The target is an RNA polymerase sigma-70 factor from Flavobacteriaceae, one of the proteins that steer bacterial RNA polymerase to its promoters. The chain we work with, possibly one domain of it, reads: MDTSDAHLLLLSQQDNGLAFRQLYDRHWKRLYLFSLKLLKDETEAKDVVQEVFFTLWSKRKELQIKDTKAYLFATTKYRCLESLRRKRLDTTFLDKAHAFFGENNVEKEIYFKETQNTLAKRIELLPSKTRQIFKMSRYDELTNKEIAYQLNISTKTVEYHITQSIKQLRGAVLVS
The binder is a nanobody of 112 residues, numbered straight along the chain, and it starts as: EVQLVESGGGLVQAGGSLRLSCVASGITGGLLFMAWYRQPPGNERDWVATIFTTLTKYADSVKGRFTVSRDNAKNTLYLQMNSLEPEDTATYYCWDEFNKIWGQGTLVTVSS

Structure prediction before any mutation:
Amino acid sequence: MDTSDAHLLLLSQQDNGLAFRQLYDRHWKRLYLFSLKLLKDETEAKDVVQEVFFTLWSKRKELQIKDTKAYLFATTKYRCLESLRRKRLDTTFLDKAHAFFGENNVEKEIYFKETQNTLAKRIELLPSKTRQIFKMSRYDELTNKEIAYQLNISTKTVEYHITQSIKQLRGAVLVS
Amino acid sequence: EVQLVESGGGLVQAGGSLRLSCVASGITGGLLFMAWYRQPPGNERDWVATIFTTLTKYADSVKGRFTVSRDNAKNTLYLQMNSLEPEDTATYYCWDEFNKIWGQGTLVTVSS
Repeated sequence: MDTSDAHLLLLSQQDNGLAFRQLYDRHWKRLYLFSLKLLKDETEAKDVVQEVFFTLWSKRKELQIKDTKAYLFATTKYRCLESLRRKRLDTTFLDKAHAFFGENNVEKEIYFKETQNTLAKRIELLPSKTRQIFKMSRYDELTNKEIAYQLNISTKTVEYHITQSIKQLRGAVLVS
Repeated sequence: EVQLVESGGGLVQAGGSLRLSCVASGITGGLLFMAWYRQPPGNERDWVATIFTTLTKYADSVKGRFTVSRDNAKNTLYLQMNSLEPEDTATYYCWDEFNKIWGQGTLVTVSS
């Protein structure tokens, strides 16, 4: 019987490294493939996934995680979007973003919270149909075909809205 | 029972190089999450470098001069130290994050 993600995380919070290893082994491939699809770069995709788990271990006693899979996926998405944004950023934005990564766990947690809140607000600013489709893809983990079926639209229309959501999220970060 | 044994320390002139080794036995979980720390004489133990799978991180004071690596076939963690400076003088310790085990340390002395 496989130990649940919630139990592995609880054991990890009690400094059980083997439980954390099991959590990593269970999830890393899916997160990697997702990251590879977005970044189209194997090295960057590996780095994102490894940073996600490194942060989870480092902050394991501070984070209140109700859904481990959702947390890992959301955090992975965020880091992928940040990586794409960095490739297009001017120096001024990079300086502001680099202030985020002080060595102090408190600073890392504050930035993570602010970025989560900012991303949530920017998602709510998406056009209504684009926002609906983005949420169905992200929160309900529906495929483009499933979304197309449920909304009675083409898969090409679903792909358009997903592409527009990524573009708008990327553009909003560049303006900030 | 996990044991970590460091070696490769010694006396070296400033500008020189050393490669430290940390041989592990009885490891559960492998060498996936390992670190190097150092303790200068009369000071607290300072973080030097971390390796998590292929992700490496370094203290600012050693970036570009030190490289952490791992050989899973030999159960050995390495620290390649280049361009050594007198302030690098310390006892260097290997740390296994998952098993919470320290090695016994290897002394590095960098003379001017």

Every structure here is a prediction, and every outcome is a model's score of that predicted interface, not a measurement.

The site is a helical surface on the target. F20, F53, F54 and W57 make it greasy and aromatic, with Y24 alongside. Q50 offers hydrogen bonds, E51 a negative charge, R21 a positive one. On the binder, F33 in CDR1 packs against F54 and W57, while G29 makes a backbone hydrogen bond to R21. In CDR2, F52 lies against F20, Y24, Q50 and F53; T53 and T54 both hydrogen-bond to Q50; L55 covers Q50, E51 and F54; and K57 forms a salt bridge with E51. In CDR3, E97 hydrogen-bonds to W57, F98 packs on G17 and F20, and K100 sits close to R60, a like charge on the target. This is our first baseline.

Trial 1 makes two changes in CDR2, F52L/T54S. Predicted affinity falls steeply, and the baseline stays. F52 had been packing on four target residues, and T54 had been bonding to Q50. With both changed, the model finds no placement it trusts, so we cannot say what the new side chains touch. Leucine is still greasy but has no aromatic ring, which may matter beside F20, Y24 and F53.

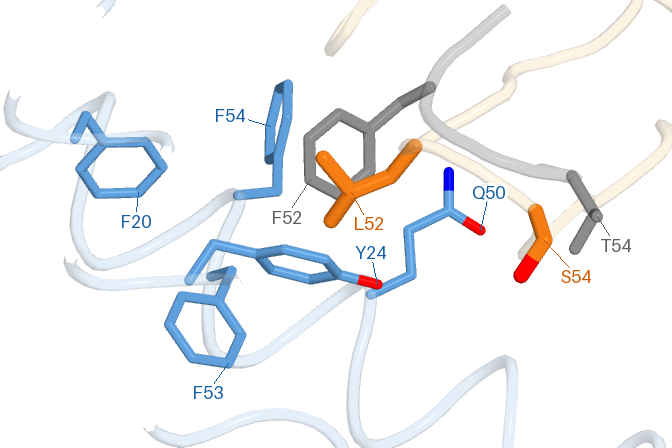
Close-up of F52L/T54S, with the old side chains in gray, the new ones in orange and target residues F20, Y24, Q50, F53 and F54 in blue. Here and below, any dashes link polar atoms that lie close in one sampled model; the description keeps to bonds found in a majority of the models.

Trial 2 pairs a CDR2 change with a CDR3 change, L55Y/F98N. It is far inferior to the baseline by the score, so nothing carries forward. L55 had packed on Q50, E51 and F54 and made a backbone hydrogen bond to Q50; F98 had packed on G17 and F20. The variant has no reliable modelled pose. Asparagine is polar, and probably a poor substitute for phenylalanine against F20, though the trial cannot separate the two changes.

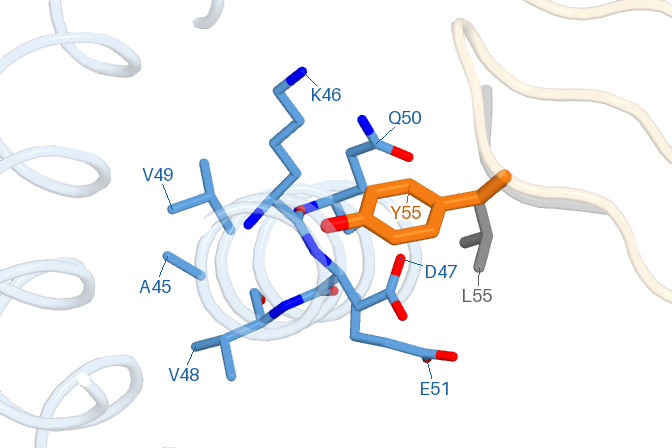
Close-up of L55Y, the variant laid onto the earlier design's pose, with target residues D47, Q50 and E51 among those drawn.

Trial 3 is G29K/F98Y, one change in CDR1 and one in CDR3. The modelled interface deteriorates badly, and the baseline holds. G29 had offered its backbone to R21, and F98 had covered G17 and F20. Again the prediction is too uncertain to read new contacts from. A plausible culprit is charge: lysine at 29 brings a positive group towards R21, which is positive too.

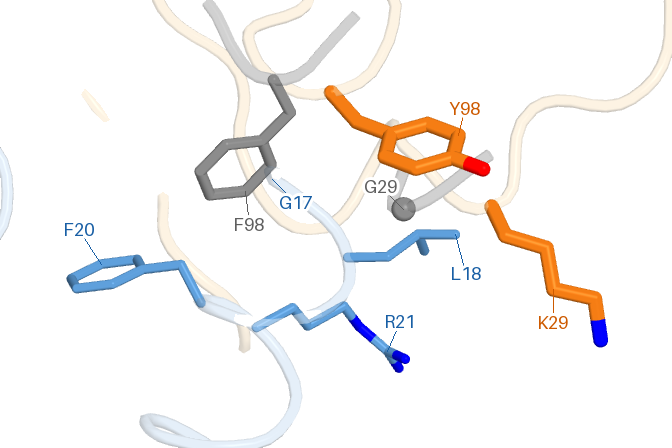
Close-up of G29K/F98Y, with target residues G17, L18, F20 and R21.

Trial 4 makes three changes, G29L/F33A/K57R. It is expected to be a much weaker binder, and the baseline is kept. The old contacts at stake are the G29 backbone bond to R21, the packing of F33 on F54 and W57, and the K57 salt bridge with E51. Arginine keeps the positive charge at 57, so the likelier loss is at 33, where alanine is far too small to replace a phenylalanine. That remains a guess, because the model commits to no binding mode.

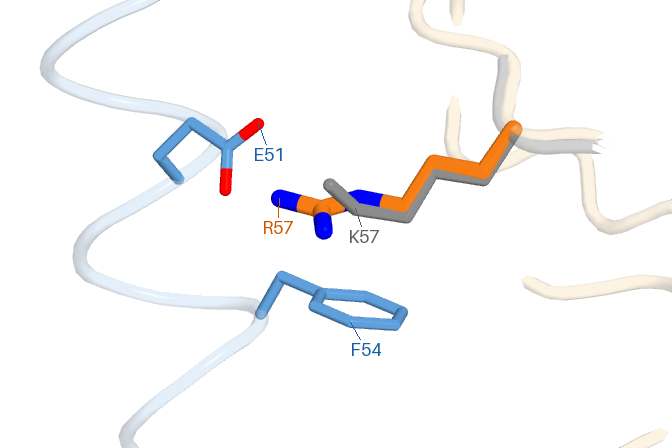
Close-up of K57R, the variant laid onto the earlier design's pose, with target residues E51 and F54.

Trial 5 is F52Q/L55N/K100H. It underperforms the baseline by a wide margin in silico and is dropped. Two greasy CDR2 residues become polar amides, while K100, the lysine near R60, becomes histidine. F52 and L55 between them had covered F20, Y24, Q50, E51, F53 and F54. No dependable pose comes back. Polar side chains facing that many aromatic rings are a reasonable explanation, and whatever histidine does at 100 is hidden behind them.

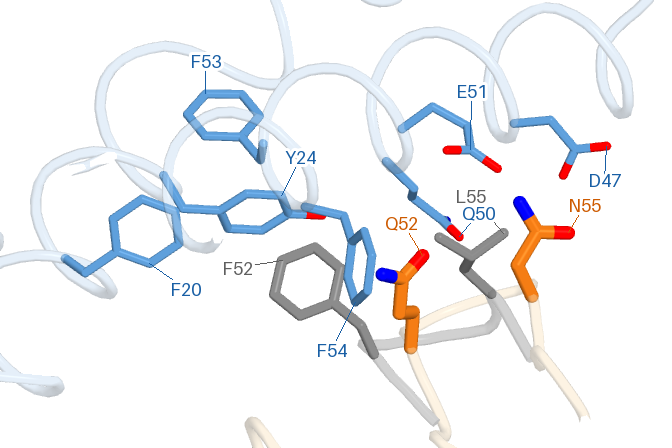
Close-up of F52Q/L55N, the variant laid onto the earlier design's pose, with target residues including F20, Y24, Q50, F53 and F54.

Trial 6 touches all three loops with F33S/F52Y/E97H. Predicted affinity drops sharply, and the baseline does not move. F33 had packed on F54 and W57, F52 on its cluster around F20 and Y24, and E97 had hydrogen-bonded to W57. The model cannot place this variant with confidence. Serine is small and polar, so it probably leaves the F54 and W57 surface poorly covered; tyrosine at 52 at least keeps a ring.

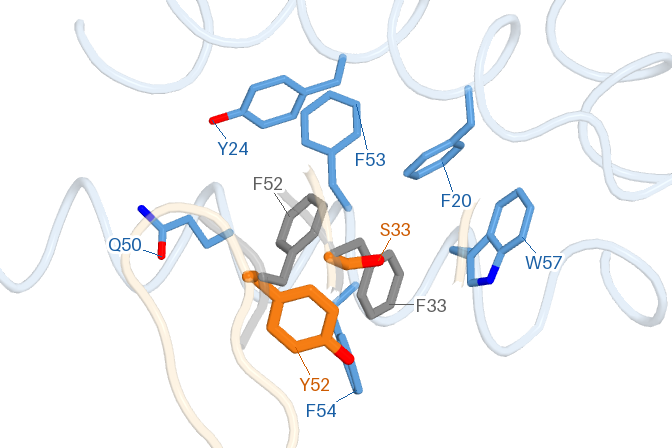
Close-up of F33S/F52Y, the variant laid onto the earlier design's pose, with target residues F20, Y24, Q50, F53, F54 and W57.

Trial 7 is G29S/T53Y/T54V. By the score it is level with the baseline, which therefore stays. This time the contacts can be read. S29 loses the backbone bond to R21 and makes only slight contact there. Y53 still packs on Y24 but gives up the hydrogen bond to Q50. V54 reaches Q50 through its backbone and packs on it as well. Perhaps valine's greasy contact offsets the lost polar ones.

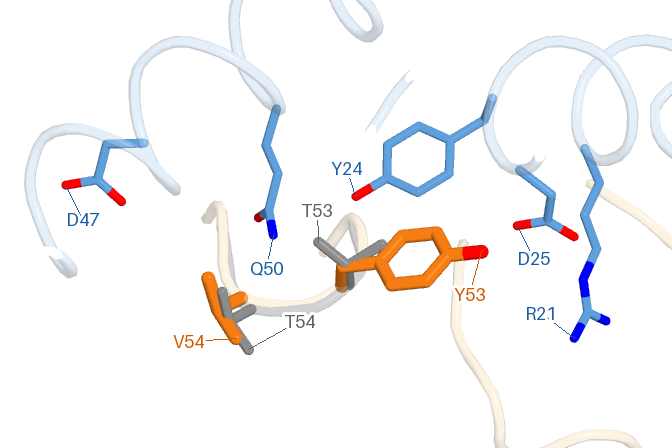
Close-up of T53Y/T54V, with target residues R21, Y24, D25, D47 and Q50.

Trial 8 makes two changes, T53G/K100G. It is far superior by the score and becomes the new baseline. At first sight this looks like pure loss: G53 hardly meets Q50, where T53 had bonded to it and packed on Y24, and G100 has no lasting contact with the target. Elsewhere, T54 gains a hydrogen bond to D47, and F98 adds packing on R21 and a backbone-to-backbone bond with L18, while L32 gives up its packing on R21. Removing a positive charge from beside R60 may help, but the two changes came together, so neither can claim the result.

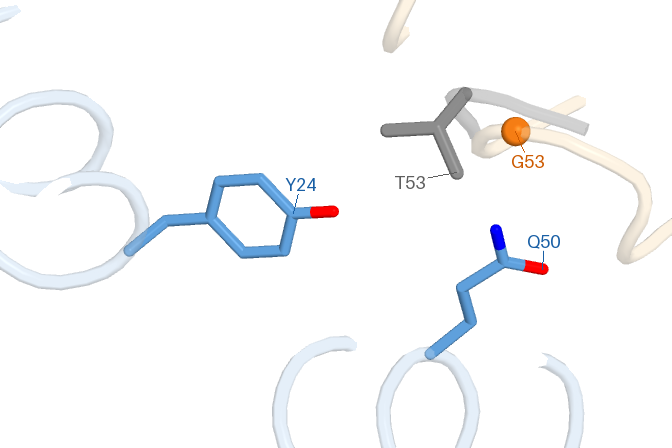
Close-up of T53G, with target residues Y24 and Q50.

Trial 9 works on that baseline with F33M/T50L/G53S. It is expected to bind far more weakly, so the glycines at 53 and 100 stay. F33 now packs on F20, F54 and W57; M33 keeps only W57. L50 gains packing on F54, and S53 packs on Q50 and hydrogen-bonds to E141. G30 and L32 pick up R21, but T54 loses its bonds to D47 and its backbone bond to Q50. Methionine's lack of a ring may be what costs most among these aromatic residues.

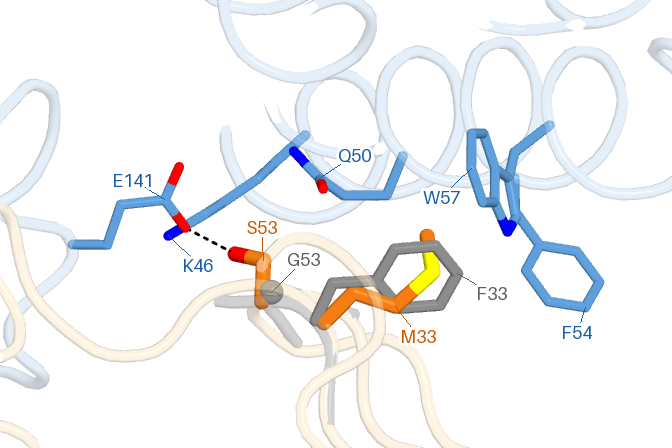
Close-up of F33M/G53S, the old binder laid onto the new pose, with target residues K46, Q50, F54, W57 and E141.

Trial 10 is F33Y/G53K. The modelled interface deteriorates greatly, and the baseline stands. Y33 still packs on F54 and W57 but leaves F20. K53 packs on Y24 and Q50, more than glycine managed. F52 trades Y24 for F20, F98 adds W57, L32 leaves Y24, and T54 loses its bond to D47. With contacts both gained and lost, the list does not account for so large a drop.

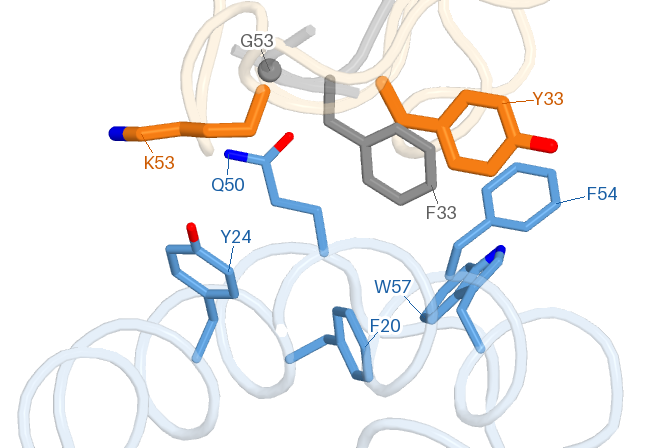
Close-up of F33Y/G53K, with target residues F20, Y24, Q50, F54 and W57.

Trial 11 is G53E/T54S/F98L. It clearly outperforms the baseline in silico, and all three changes carry forward. E53 hydrogen-bonds to Y24 and packs on Y24 and Q50, where glycine did little. S54 keeps both its side-chain and backbone bonds to Q50 but loses D47. L98 still covers G17 and F20, swaps R21 for W57, and gives up the backbone bond with L18. L32 regains R21, and F52 gains F20. The new polar link to Y24 is an attractive explanation, though nothing here isolates it.

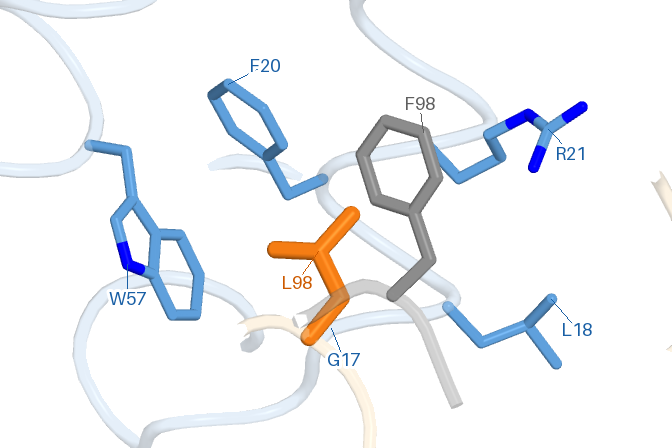
Close-up of F98L, with target residues G17, L18, F20, R21 and W57.

Trial 12 tests G29Q/S54L/L55H against this newer baseline. Predicted affinity falls a long way, and the baseline is unchanged. S54 had bonded to Q50 through side chain and backbone, L55 had packed on Q50, E51 and F54, and G29 had its backbone bond to R21. The model gives no trustworthy arrangement for the variant. Leucine's side chain cannot hydrogen-bond to Q50 as serine's does, which could be part of the trouble.

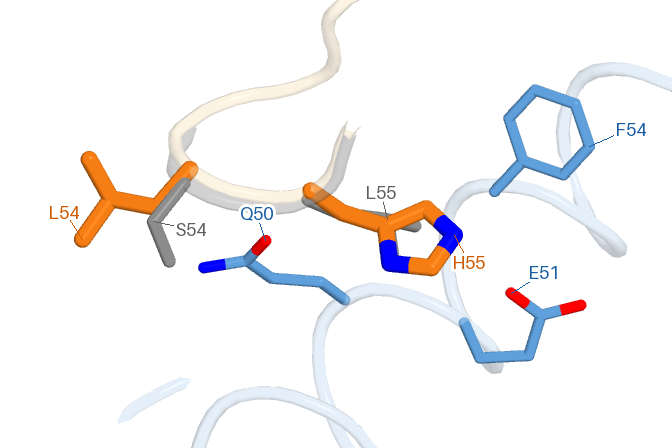
Close-up of S54L/L55H, with target residues Q50, E51 and F54.

Trial 13 is G30A/E97D/L98H. It is far inferior by the score, and the baseline remains. Here the binder takes up a different pose. E97 had bonded to and packed on W57; D97 instead forms a salt bridge with K77. L98 had packed on G17, F20 and W57; H98 holds onto nothing steadily, and neither does A30. The new salt bridge evidently does not make up for the rest, perhaps because the greasy contact at 98 is gone.

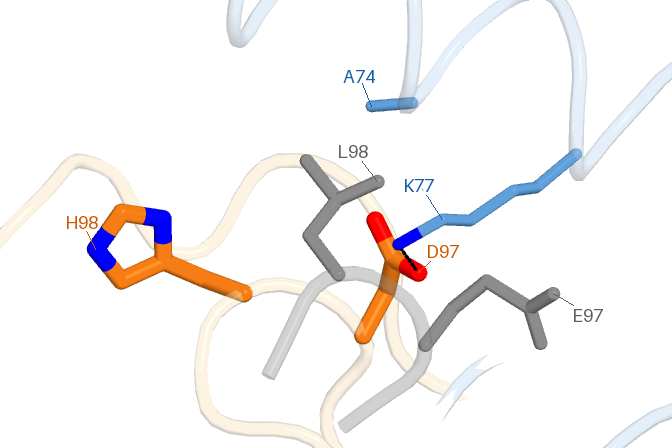
Close-up of E97D/L98H, the old binder laid onto the new pose, with target residues A74 and K77.

Trial 14 is F33L/E53A/L98F. It is predicted to bind much more weakly, and the baseline stays. Yet L33 still packs on F54 and W57, and F98 covers the same three residues as L98. The visible losses are at 53, where alanine keeps Q50 but drops Y24 and its hydrogen bond, and at F52, which leaves F20. Alanine has no polar group to offer Y24, which fits the direction of the result, if not obviously its size.

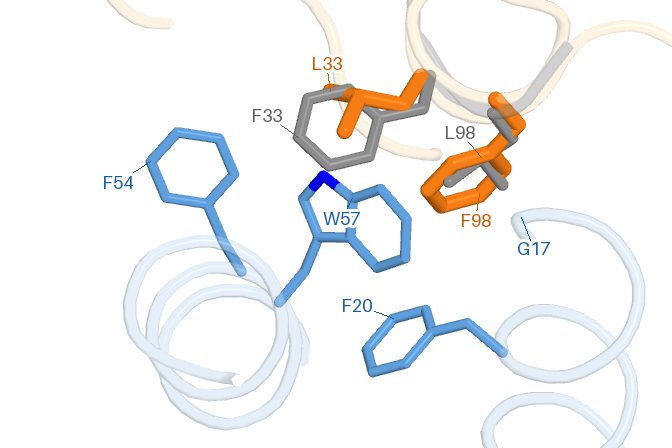
Close-up of F33L/L98F, with target residues G17, F20, F54 and W57.

Trial 15 is E53P/L55A. The variant underperforms heavily in silico, and the baseline is retained. E53 had bonded to Y24 and packed on Y24 and Q50; L55 had packed on Q50, E51 and F54. No credible pose emerges for the pair. Alanine is much smaller than leucine and probably covers less of F54, while proline lacks glutamate's polar group.

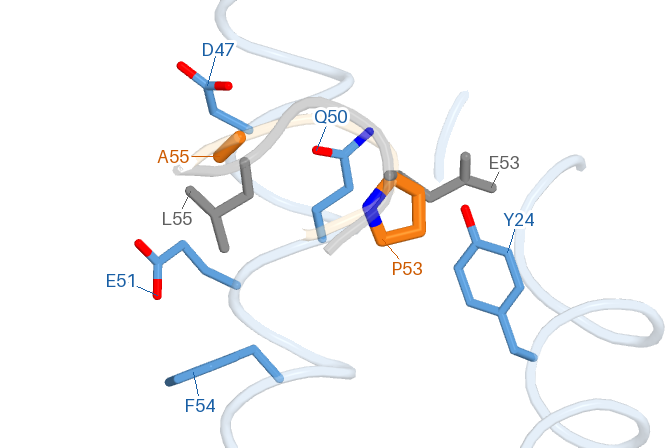
Close-up of E53P/L55A, the variant laid onto the earlier design's pose, with target residues Y24, D47, Q50, E51 and F54.

That leaves the design from trial 11 as the best of the run, far superior to the start by the score. It differs from the start by T53E/T54S/F98L/K100G, and it reads: EVQLVESGGGLVQAGGSLRLSCVASGITGGLLFMAWYRQPPGNERDWVATIFESLTKYADSVKGRFTVSRDNAKNTLYLQMNSLEPEDTATYYCWDELNGIWGQGTLVTVSS

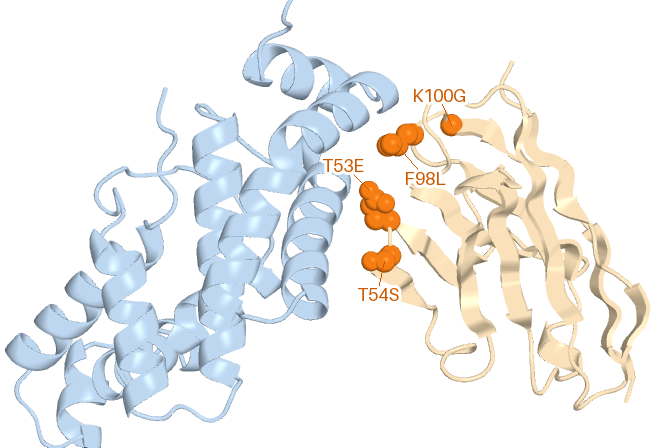
The whole final complex, target in pale blue and binder in pale orange, with the side chains that differ from the start shown as orange spheres.

So what does this target want from a binder? The predictions favor a greasy core. Position 33 wants phenylalanine against F54 and W57: alanine, serine, methionine, tyrosine and leucine all appear only in trials that lose badly. Position 52 looks the same, with leucine, glutamine and tyrosine all in losing company. Position 55 favors leucine over tyrosine, asparagine, histidine or alanine. Position 98 wants a greasy side chain over G17 and F20; phenylalanine and leucine both serve in good designs, while asparagine, tyrosine and histidine come only with losses.

Around that core, polar contacts need matching. Glutamate at 53 can bond to Y24, and it sits in the best design, but this position is not simple: glycine also belongs to an improved one, while serine, lysine, alanine and proline turn up in poor ones. At 54, a small hydroxyl side chain suits Q50, and valine is tolerated in one mixed trial. Keep K57 opposite E51, and E97 beside W57. At 29, glycine is the safe choice; serine passes in a level trial, but lysine, leucine and glutamine do not fare well.

What to avoid, on these predictions, is polar or undersized side chains facing the aromatic patch, and probably a positive charge near R60. Almost every trial mixes several changes, so treat each of these as a lead worth testing alone.